The target is a DUF2188 domain-containing protein from Terribacillus, a small domain that sets an awkward chemical problem. The surface facing the antibody mixes acidic and basic side chains with a few aromatic ones and some flexible loop. A binder has to bury enough greasy surface to hold on while giving every nearby charge a partner, or at least no enemy.

The starting point is an antibody Fv, a heavy and a light variable domain. Each design below changes a few residues of the best antibody so far, which we call the baseline; a design that improves on it becomes the new baseline. Everything here, structures and outcomes alike, comes from a structure prediction model's own judgment of the interface, and nothing was measured in a lab. Residue numbers simply count along each chain.

Target sequence: MTEKSDQYFEDRANSDEARYHVVPNADEGWGIKREGSEDHEYTASSKSDVVEEAKKRAQDAGTMAIIHDDNGQIEEQHNYES

Starting antibody, heavy then light: VH: QVQLQESGAEVMKPGASVKISCKATGYTFTLYFLEWVKQRPGHGLEWIGEIAEFLGYIYYNEKFKGKATFTADTSSNTAYMQLSSLTSEDSAVYYCARDFQGRIYWGQGTTLTVSS VL: DIELTQSPATLSVTPGDSVSLSCRASQSVSNFLHWYQQKSHESPRLLIKYASTLLSGIPSRFSGSGSGTDFTLSINSVETEDFGMYFCQQANGPPVTFGGGTKLEIK

Backbone model:
């Protein structure tokens, strides 16, 4: 059981990484939130700076960067998987 | 280990409202996207919309605006969808589903029957 | 809304046959196209994400190809457990839409 449980968790760890979202941030203009975490990982006043950072993180992790507009709606999706 | 457990089958009269629940176990559902999908025989799958509580994000398919309302109860790790002003067109199986680490997990479905 | 047209509507085959299922989008969905299998009285099961990425635990006889508007799900050497409905789904942007499905049935 323990060995099967360990293999199961290793298989899940090799699945897709959490996606990165660029969202409005009340304190500092814009921020990056990663699925699975409540905290902003990066914030800045310039949306373009936050978008570039999110794309970099998503590229490095092999996942997606999802860009939201001022109203919180999704406007762009950038897929770096595979 | 990840499971989405939906509430049981419902039989309702036209004009009533119903609230379908989707309890998540094995993960914290408010930190991910949760999808709601309708399936009727002969009509295939229809996306109702999605909620991502940690982003403050809700999107309703235009076809379901005014019909469906999504809410979440973080303390019980349970999502809800309310359907209002029921008609026979609302008779269907309703699924909640979510993407978790590259895998889609579906609830078992809630059968809703609206009959006079 | 982006319309997905699946063909054929029904595909009758003998176990061991190889098949291809088509999904065409009314406008480009890039690679944001997913394939699901649904057997009678069961929830849908994701097979392929982002046009071509096979999910862990899905048999390697399944594969996906295409981008933009034309997508294909291929099953090499169909097994008896593969019979059922197959749906494509686009997630390029809301609203998410599904194809009408292809029924894979035993000849």
């Amino acid at each position: 059981m323990t060995e099967k449980s360990d293999q199961y968790f290793e298989d899940r760890a090799n699945s897709d990484e959490a996606r990165y979202h660029v969202v409005p941030n009340a304190d500092e203009g814009w921020g990056i939130k990663r699925e699975g975490s409540e905290d902003h990982e990066y914030t800045a006043s310039s949306k373009s700076d936050v978008v570039e950072e999110a794309k970099k993180r998503a590229q490095d992790a092999g996942t997606m960067a999802i860009i939201h507009d001022d109203n919180g709606q999704i406007e762009e999706q950038h897929n770096y998987e595979s | 280990q990840v499971q989405l457990q939906e509430s049981g089958a419902e039989v309702m009269k036209p004009g009533a409202s119903v609230k379908i629940s989707c309890k998540a176990t094995g993960y914290t559902f408010t930190l991910y996207f949760l999808e709601w999908v309708k399936q009727r025989p002969g009509h295939g799958l229809e996306w109702i919309g999605e909620i991502a509580e940690f982003l403050g994000y809700i999107y309703y398919n235009e076809k379901f605006k005014g019909k469906a309302t999504f809410t979440a109860d973080t303390s019980s790790n349970t999502a809800y969808m309310q359907l209002s002003s029921l008609t026979s067109e609302d008779s269907a199986v309703y699924y909640c589903a979510r993407d978790f680490q590259g895998r889609i997990y579906w609830g078992q479905g809630t059968t809703l029957t609206v009959s006079s | 809304d982006i319309e997905l047209t699946q063909s054929p509507a029904t595909l009758s085959v003998t176990p061991g046959d190889s098949v291809s299922l088509s999904c065409r989008a009314s406008q480009s969905v890039s690679n944001f196209l997913h394939w699901y299998q649904q057997k009678s009285h069961e929830s849908p099961r994701l097979l392929i994400k982002y046009a071509s990425t096979l999910l862990s635990g899905i048999p390697s006889r399944f594969s996906g190809s295409g981008s933009g508007t034309d997508f294909t799900l291929s099953i090499n050497s169909v097994e008896t457990e593969d019979f059922g409905m197959y749906f494509c789904q686009q997630a390029n942007g809301p609203p998410v839409t599904f194809g009408g499905g292809t029924k894979l049935e035993i000849k």

What is the predicted verdict on heavy L55P with light N92H and G93L? In the baseline, heavy L55 sits in CDR-H2 against target H21 and K33. In CDR-L3, light N92 uses its backbone to hydrogen-bond target Q77, and G93 only brushes Q77. The verdict is unfavorable, with much weaker predicted binding. The model no longer places the antibody reliably, so there are no new contacts to read. Proline is smaller than leucine and may fill the spot by H21 less well, but any of the three mutations could be responsible.

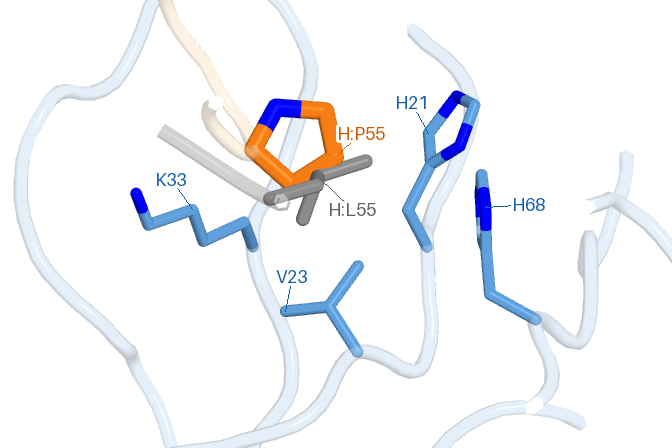
Heavy L55P near target H21, V23, K33 and H68, with the old side chain in gray, the new one in orange and the target's residues in blue. Each close-up shows one of several predicted models, with close polar atoms joined by dashes; a bond that most other predictions lack is treated as absent in the text.

Compare the variant carrying heavy F54N and light G93D with the baseline: which is predicted to bind more tightly? Heavy F54, also in CDR-H2, packs against target K33 and E35, and its backbone hydrogen-bonds K33. Light G93 has its light touch on Q77. The baseline is, by a large margin. Again the predicted pose is too uncertain to interpret. Asparagine is smaller and more polar than phenylalanine, so lost packing at 54 is a plausible cause, though G93D changes too.

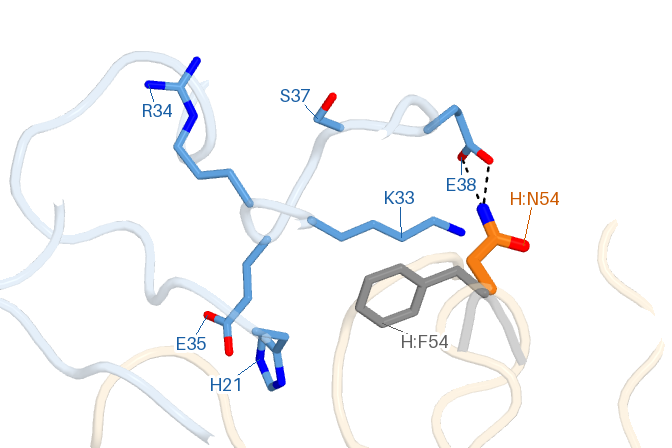
Heavy F54N with target H21, K33, R34, E35, S37 and E38.

Is predicted binding better after heavy F33S and Y105Q, or not? Heavy F33, in CDR-H1, packs against target H21 and I74, while Y105 in CDR-H3 has no lasting target contact. It is not; it is far worse. The antibody shifts, and neither S33 nor Q105 holds on to the target. Heavy F54 now reaches H21, L55 reaches V23, and Y57 trades I74 for G72. Those gains don't rescue the design, perhaps because serine is too small and polar to replace the phenylalanine ring.

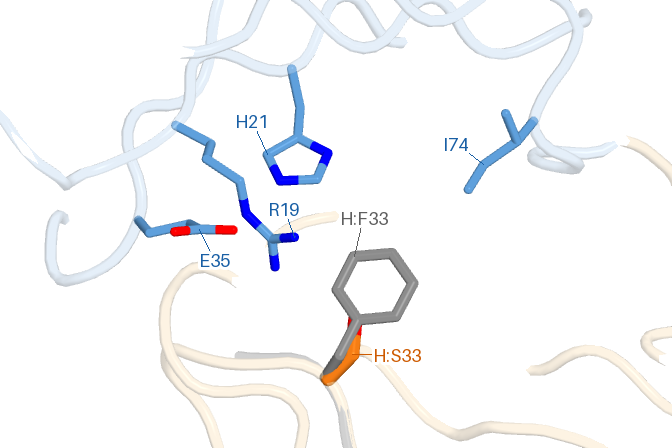
Heavy F33S with target R19, H21, E35 and I74.

What happens with heavy F33Y and Y57W, which swap aromatics for other aromatics? F33 still covers target H21 and I74, and Y57, in CDR-H2, also leans on I74. The predicted verdict is unfavorable, and strongly so. The model can't settle on a pose, so the contacts can't explain the result. One possibility is size: both new side chains are larger than the old ones, and this patch may have little room to spare.

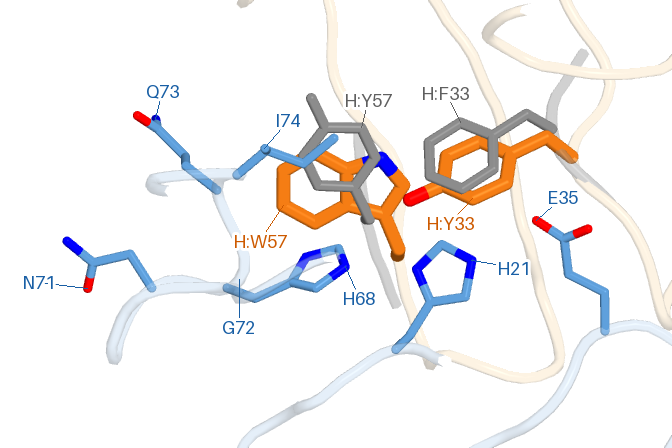
Heavy F33Y and Y57W with target H21, E35, H68, N71, G72, Q73 and I74.

Now compare the variant with light S30E and F32L against the baseline: which comes out ahead in the prediction? Both mutations are in CDR-L1. S30 makes no steady contact, whereas F32 packs against target M64, Q77 and N79. The variant does, and it becomes the new baseline. The antibody shifts; E30 now hydrogen-bonds N79, and L32 keeps M64 and N79 but gives up Q77. The longer, polar glutamate probably helps by reaching a polar partner, although the two mutations arrive together.

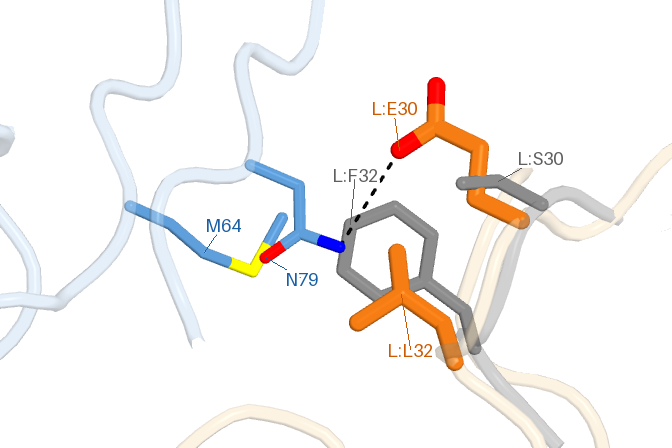
Light S30E and F32L with target M64 and N79, the old binder laid onto the new pose.

Is predicted binding better after heavy F100L, heavy Q101Y and light T53K, or not? In CDR-H3, F100 has no steady contact and Q101 packs against target R19. In CDR-L2, T53 touches nothing consistently. Better, yes, and all three mutations carry forward. L100 still lacks a steady partner and Y101 stays on R19. K53 comes lightly against E81 and S82, and heavy Y57 picks up H68. A positive lysine near the negative E81 is a sensible match, but the gain can't be assigned to one mutation.

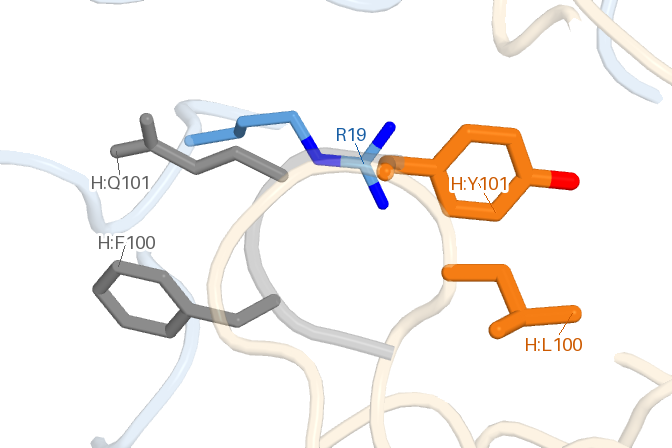
Heavy F100L and Q101Y with target R19, the old binder laid onto the new pose.

What is the predicted verdict on heavy F33G and Y57R with light N31Y? In this baseline F33 packs against target H21, and Y57 against H68, Q73 and I74. Light N31, in CDR-L1, hydrogen-bonds N79 and the backbone of E81. The verdict is unfavorable, with much weaker predicted binding and no pose firm enough to trust. Glycine has no side chain with which to cover H21, which may contribute, but three contact residues change at once.

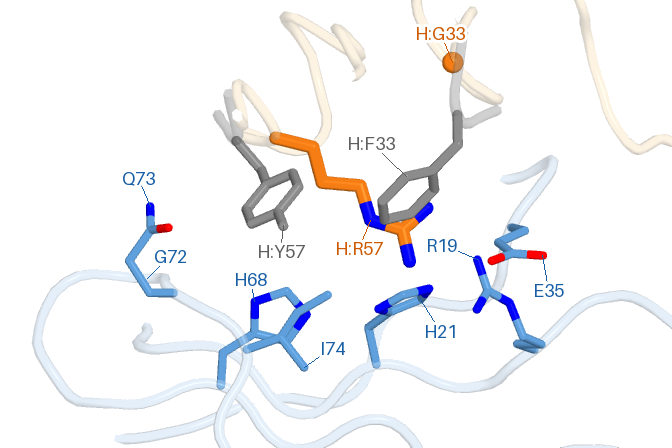
Heavy F33G and Y57R with target R19, H21, E35, H68, G72, Q73 and I74, the variant laid onto the earlier design's pose.

Set light L55V and G93L against the baseline: which is expected to bind more tightly? L55, in CDR-L2, has no steady target contact, and G93 just grazes target Q77. The baseline is. V55 remains out of contact, while L93 spreads faint touches over I74, E75 and Q77. Meanwhile, E30 loses its hydrogen bond to N79 and N31 loses its bond to the E81 backbone. The bulk of leucine at 93 may cost more than it brings.

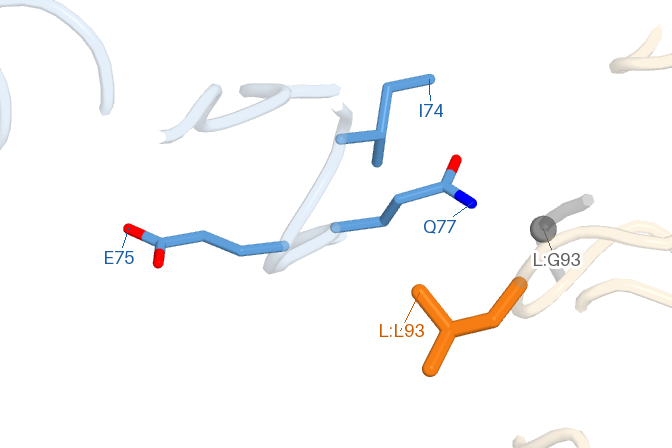
Light G93L with target I74, E75 and Q77.

Is predicted binding better after heavy Y32F and light E30A, or not? Heavy Y32, in CDR-H1, packs against target G36, and light E30 hydrogen-bonds N79. Not; it is far worse. F32 keeps G36 and adds E35, but A30 contacts nothing steadily. Heavy F33 gains I74, Y57 swaps H68 for G72, light L32 swaps N79 for Q77, and N31 drops the E81 backbone. Alanine can't replace glutamate's side-chain hydrogen bond, which is a likely part of the loss.

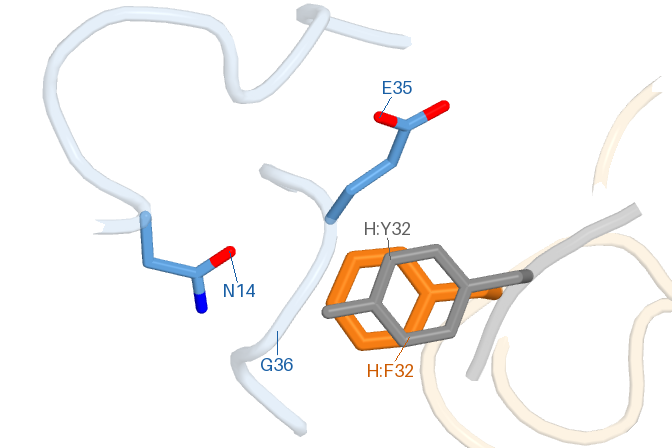
Heavy Y32F with target N14, E35 and G36.

What does the model make of heavy F54E with light N31D and G93M? F54 still packs against target K33 and E35 and hydrogen-bonds K33 through its backbone. Light N31 bonds N79 and the E81 backbone, and G93 scarcely meets Q77. The predicted verdict is unfavorable by a wide margin, and the modelled pose is unreliable. A charged glutamate is a poor stand-in for a large, greasy ring, though the light-chain mutations may matter as well.

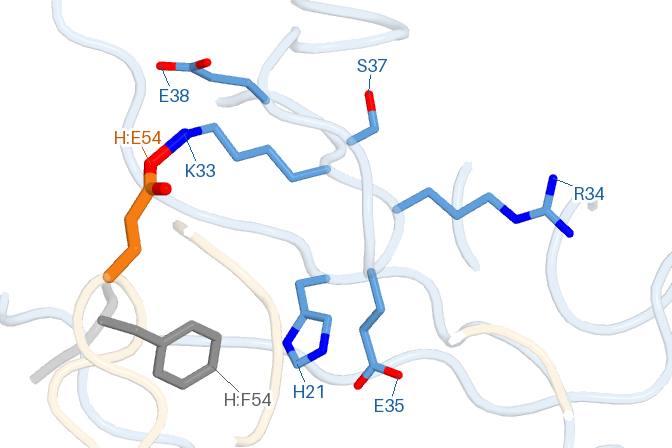
Heavy F54E with target H21, K33, R34, E35, S37 and E38.

Put heavy G102S and light K49D up against the baseline: which has the stronger predicted binding? Heavy G102, in CDR-H3, has a marginal contact with target E17. Light K49, a framework residue, forms a salt bridge with E17. The baseline does, by far. S102 makes only slight contact with D16 and R19, and D49 ends up near D16, negative beside negative. In this pose, an attraction has apparently been exchanged for a repulsion.

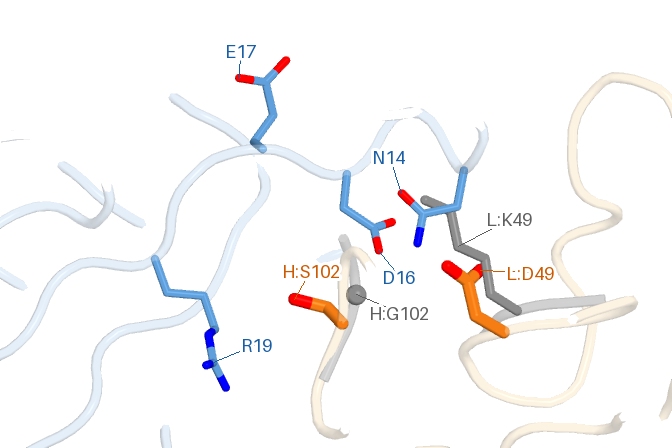
Heavy G102S and light K49D with target N14, D16, E17 and R19.

Is predicted binding better after heavy G102S and light G93L, or not? G102 has that same marginal contact with target E17, and G93 its slight one with Q77. It's not; it is far worse. Yet S102 hydrogen-bonds D16 and packs against R19, while L93 packs against E75. As the pose moves, heavy F54 gains H21, Y59 gains Q73, and Y57 trades I74 for G72. Heavy R103 loses E17 and light E30 loses N79. The contacts alone don't account for so large a drop.

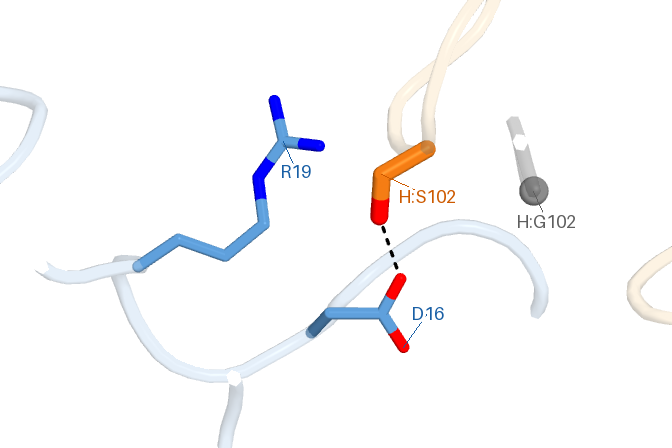
Heavy G102S with target D16 and R19.

What is the predicted verdict on heavy T28N with light K49D? T28, in CDR-H1, has no steady contact, and K49 has its salt bridge with target E17. The verdict is indifferent: no real change, so the baseline stays. N28 barely meets E38. The antibody shifts and D49 now hydrogen-bonds Y8. Heavy F33 gains E35, L100 gains F9 and R12, and D99 is no longer uncomfortably close to E35, but R103 gives up E17. The gains and losses may roughly cancel.

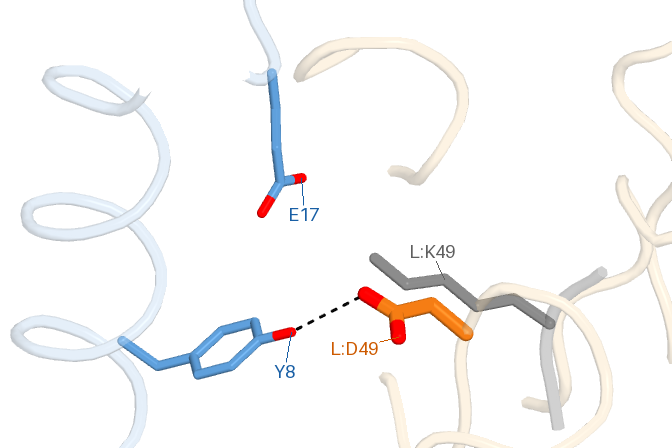
Light K49D with target Y8 and E17.

Compare the heavy F54I and light P94S variant with the baseline: which does the model favor? F54 has its packing on target K33 and E35 and its backbone bond to K33. P94, in CDR-L3, has no steady contact. It favors the baseline, strongly, and can't place the variant with confidence. Isoleucine is greasy too, but it is smaller and not aromatic, so greasiness alone may not be enough at 54.

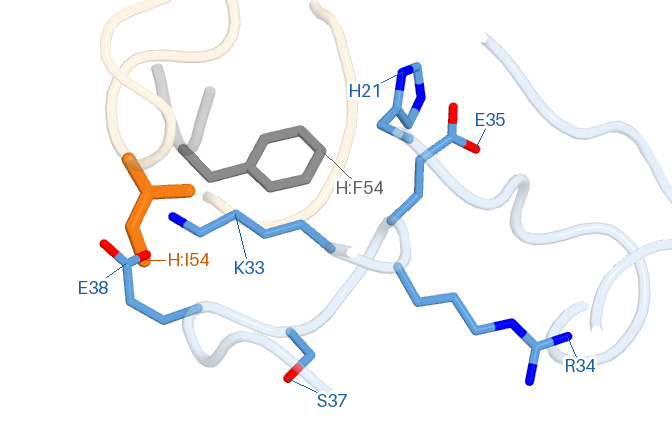
Heavy F54I with target H21, K33, R34, E35, S37 and E38, the variant laid onto the earlier design's pose.

Is predicted binding better after heavy F54D and Y59K with light Y50L, or not? F54 makes the same contacts as before, Y59 in CDR-H2 skims target Q73, and light Y50 in CDR-L2 packs against E81. No, it is much worse, and the pose is again unclear. Aspartate is small and charged where phenylalanine is large and greasy, which probably hurts, but the other two mutations can't be cleared.

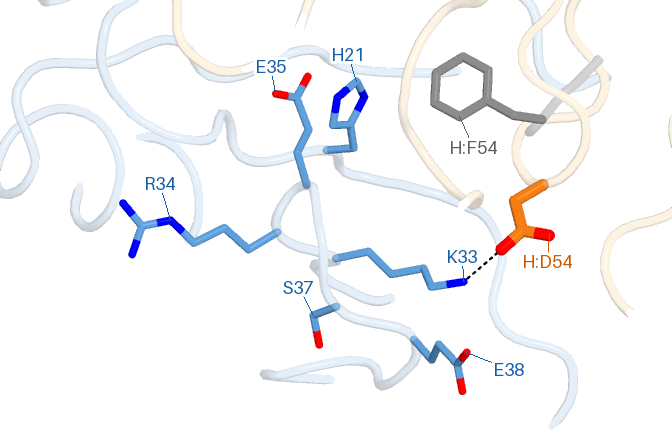
Heavy F54D with target H21, K33, R34, E35, S37 and E38.

What is the predicted verdict on light K49D paired with L55V? K49 salt-bridges target E17, and L55 has no steady contact. The verdict is favorable: stronger predicted binding, and a new baseline with both mutations. After a shift, D49 hydrogen-bonds and packs against Y8, and V55 packs there too. Heavy L100 settles on F9, R12 and A13, and D99 moves away from E35. The costs are R103's packing on E17 and N31's bond to the E81 backbone. The new contacts around Y8 and F9 probably outweigh them.

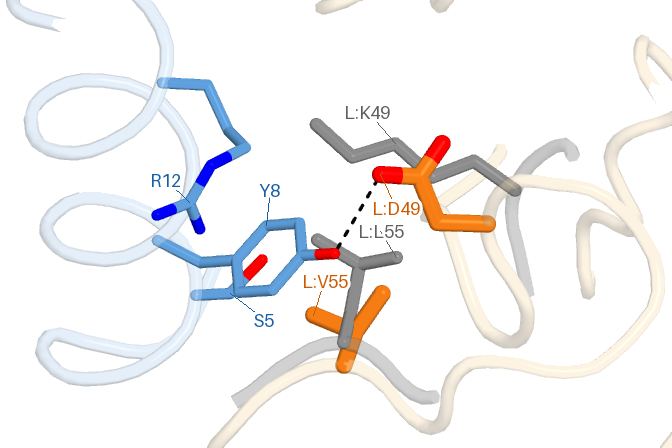
Light K49D and L55V with target S5, Y8 and R12, the old binder laid onto the new pose.

Compare the variant with heavy L31F, R98N and G102N against this baseline: which is predicted to bind more tightly? L31, in CDR-H1, pairs backbone to backbone with target G36 and packs against G36 and E38. In CDR-H3, R98 salt-bridges E10 and G102 lightly touches R19. The baseline is, by a large margin. F31 keeps all of L31's contacts, but N98 has no steady partner, N102 only brushes E17, and L100 loses F9, R12 and A13. Neutral asparagine can't replace arginine's salt bridge, a likely contributor.

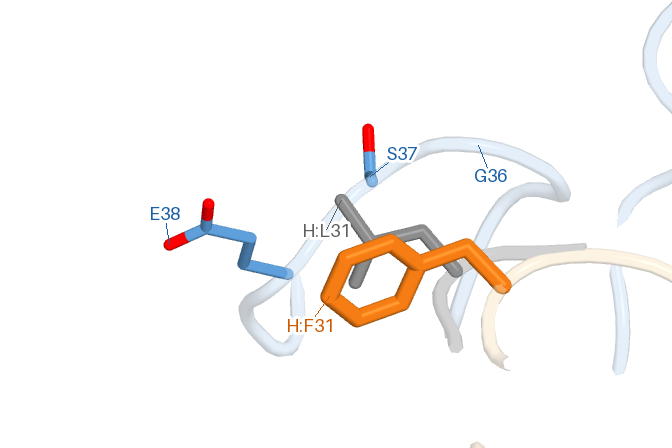
Heavy L31F with target G36, S37 and E38.

The best design is therefore the K49D and L55V antibody, which also carries light S30E, F32L and T53K and heavy F100L and Q101Y. It is predicted to bind far better than the start.

Final antibody, heavy then light: VH: QVQLQESGAEVMKPGASVKISCKATGYTFTLYFLEWVKQRPGHGLEWIGEIAEFLGYIYYNEKFKGKATFTADTSSNTAYMQLSSLTSEDSAVYYCARDLYGRIYWGQGTTLTVSS VL: DIELTQSPATLSVTPGDSVSLSCRASQSVENLLHWYQQKSHESPRLLIDYASKLVSGIPSRFSGSGSGTDFTLSINSVETEDFGMYFCQQANGPPVTFGGGTKLEIK

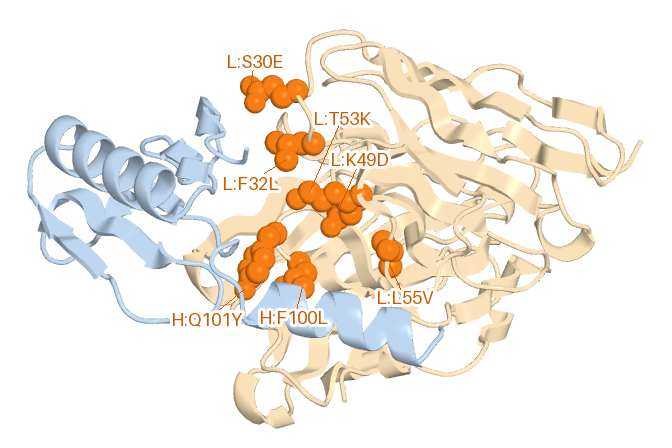
The whole final complex, with the target in pale blue, the binder in pale orange and the side chains that differ from the start as orange spheres.

So what does this target want from a binder? The predictions favor a greasy, aromatic heavy-chain surface over target H21, K33, E35 and I74. Heavy F54 looks the least replaceable: asparagine, glutamate, isoleucine and aspartate all fare far worse, always alongside other mutations. Heavy F33 tolerates neither serine, glycine nor tyrosine in the combinations tried, and Y57 is best left as tyrosine.

In CDR-H3, a modest greasy residue at 100 suits F9, R12 and A13, a tyrosine at 101 covers the stretch from A13 to R19, and an arginine at 98 pairs with E10. Glycine at 102 is the safer choice, since both serine and asparagine appear only in poor designs.

On the light chain, the predictions favor polar side chains at 30 and 31 to meet N79, a leucine at 32 and a lysine at 53 opposite E81. Aspartate at 49 depends on its setting: it does well beside Y8 with valine at 55, and badly when it lands near D16. Avoid filling in G93, since every larger residue tried there sits in a losing design, though never on its own. More broadly, avoid placing like charges together, and avoid trading the large aromatics for anything small or charged.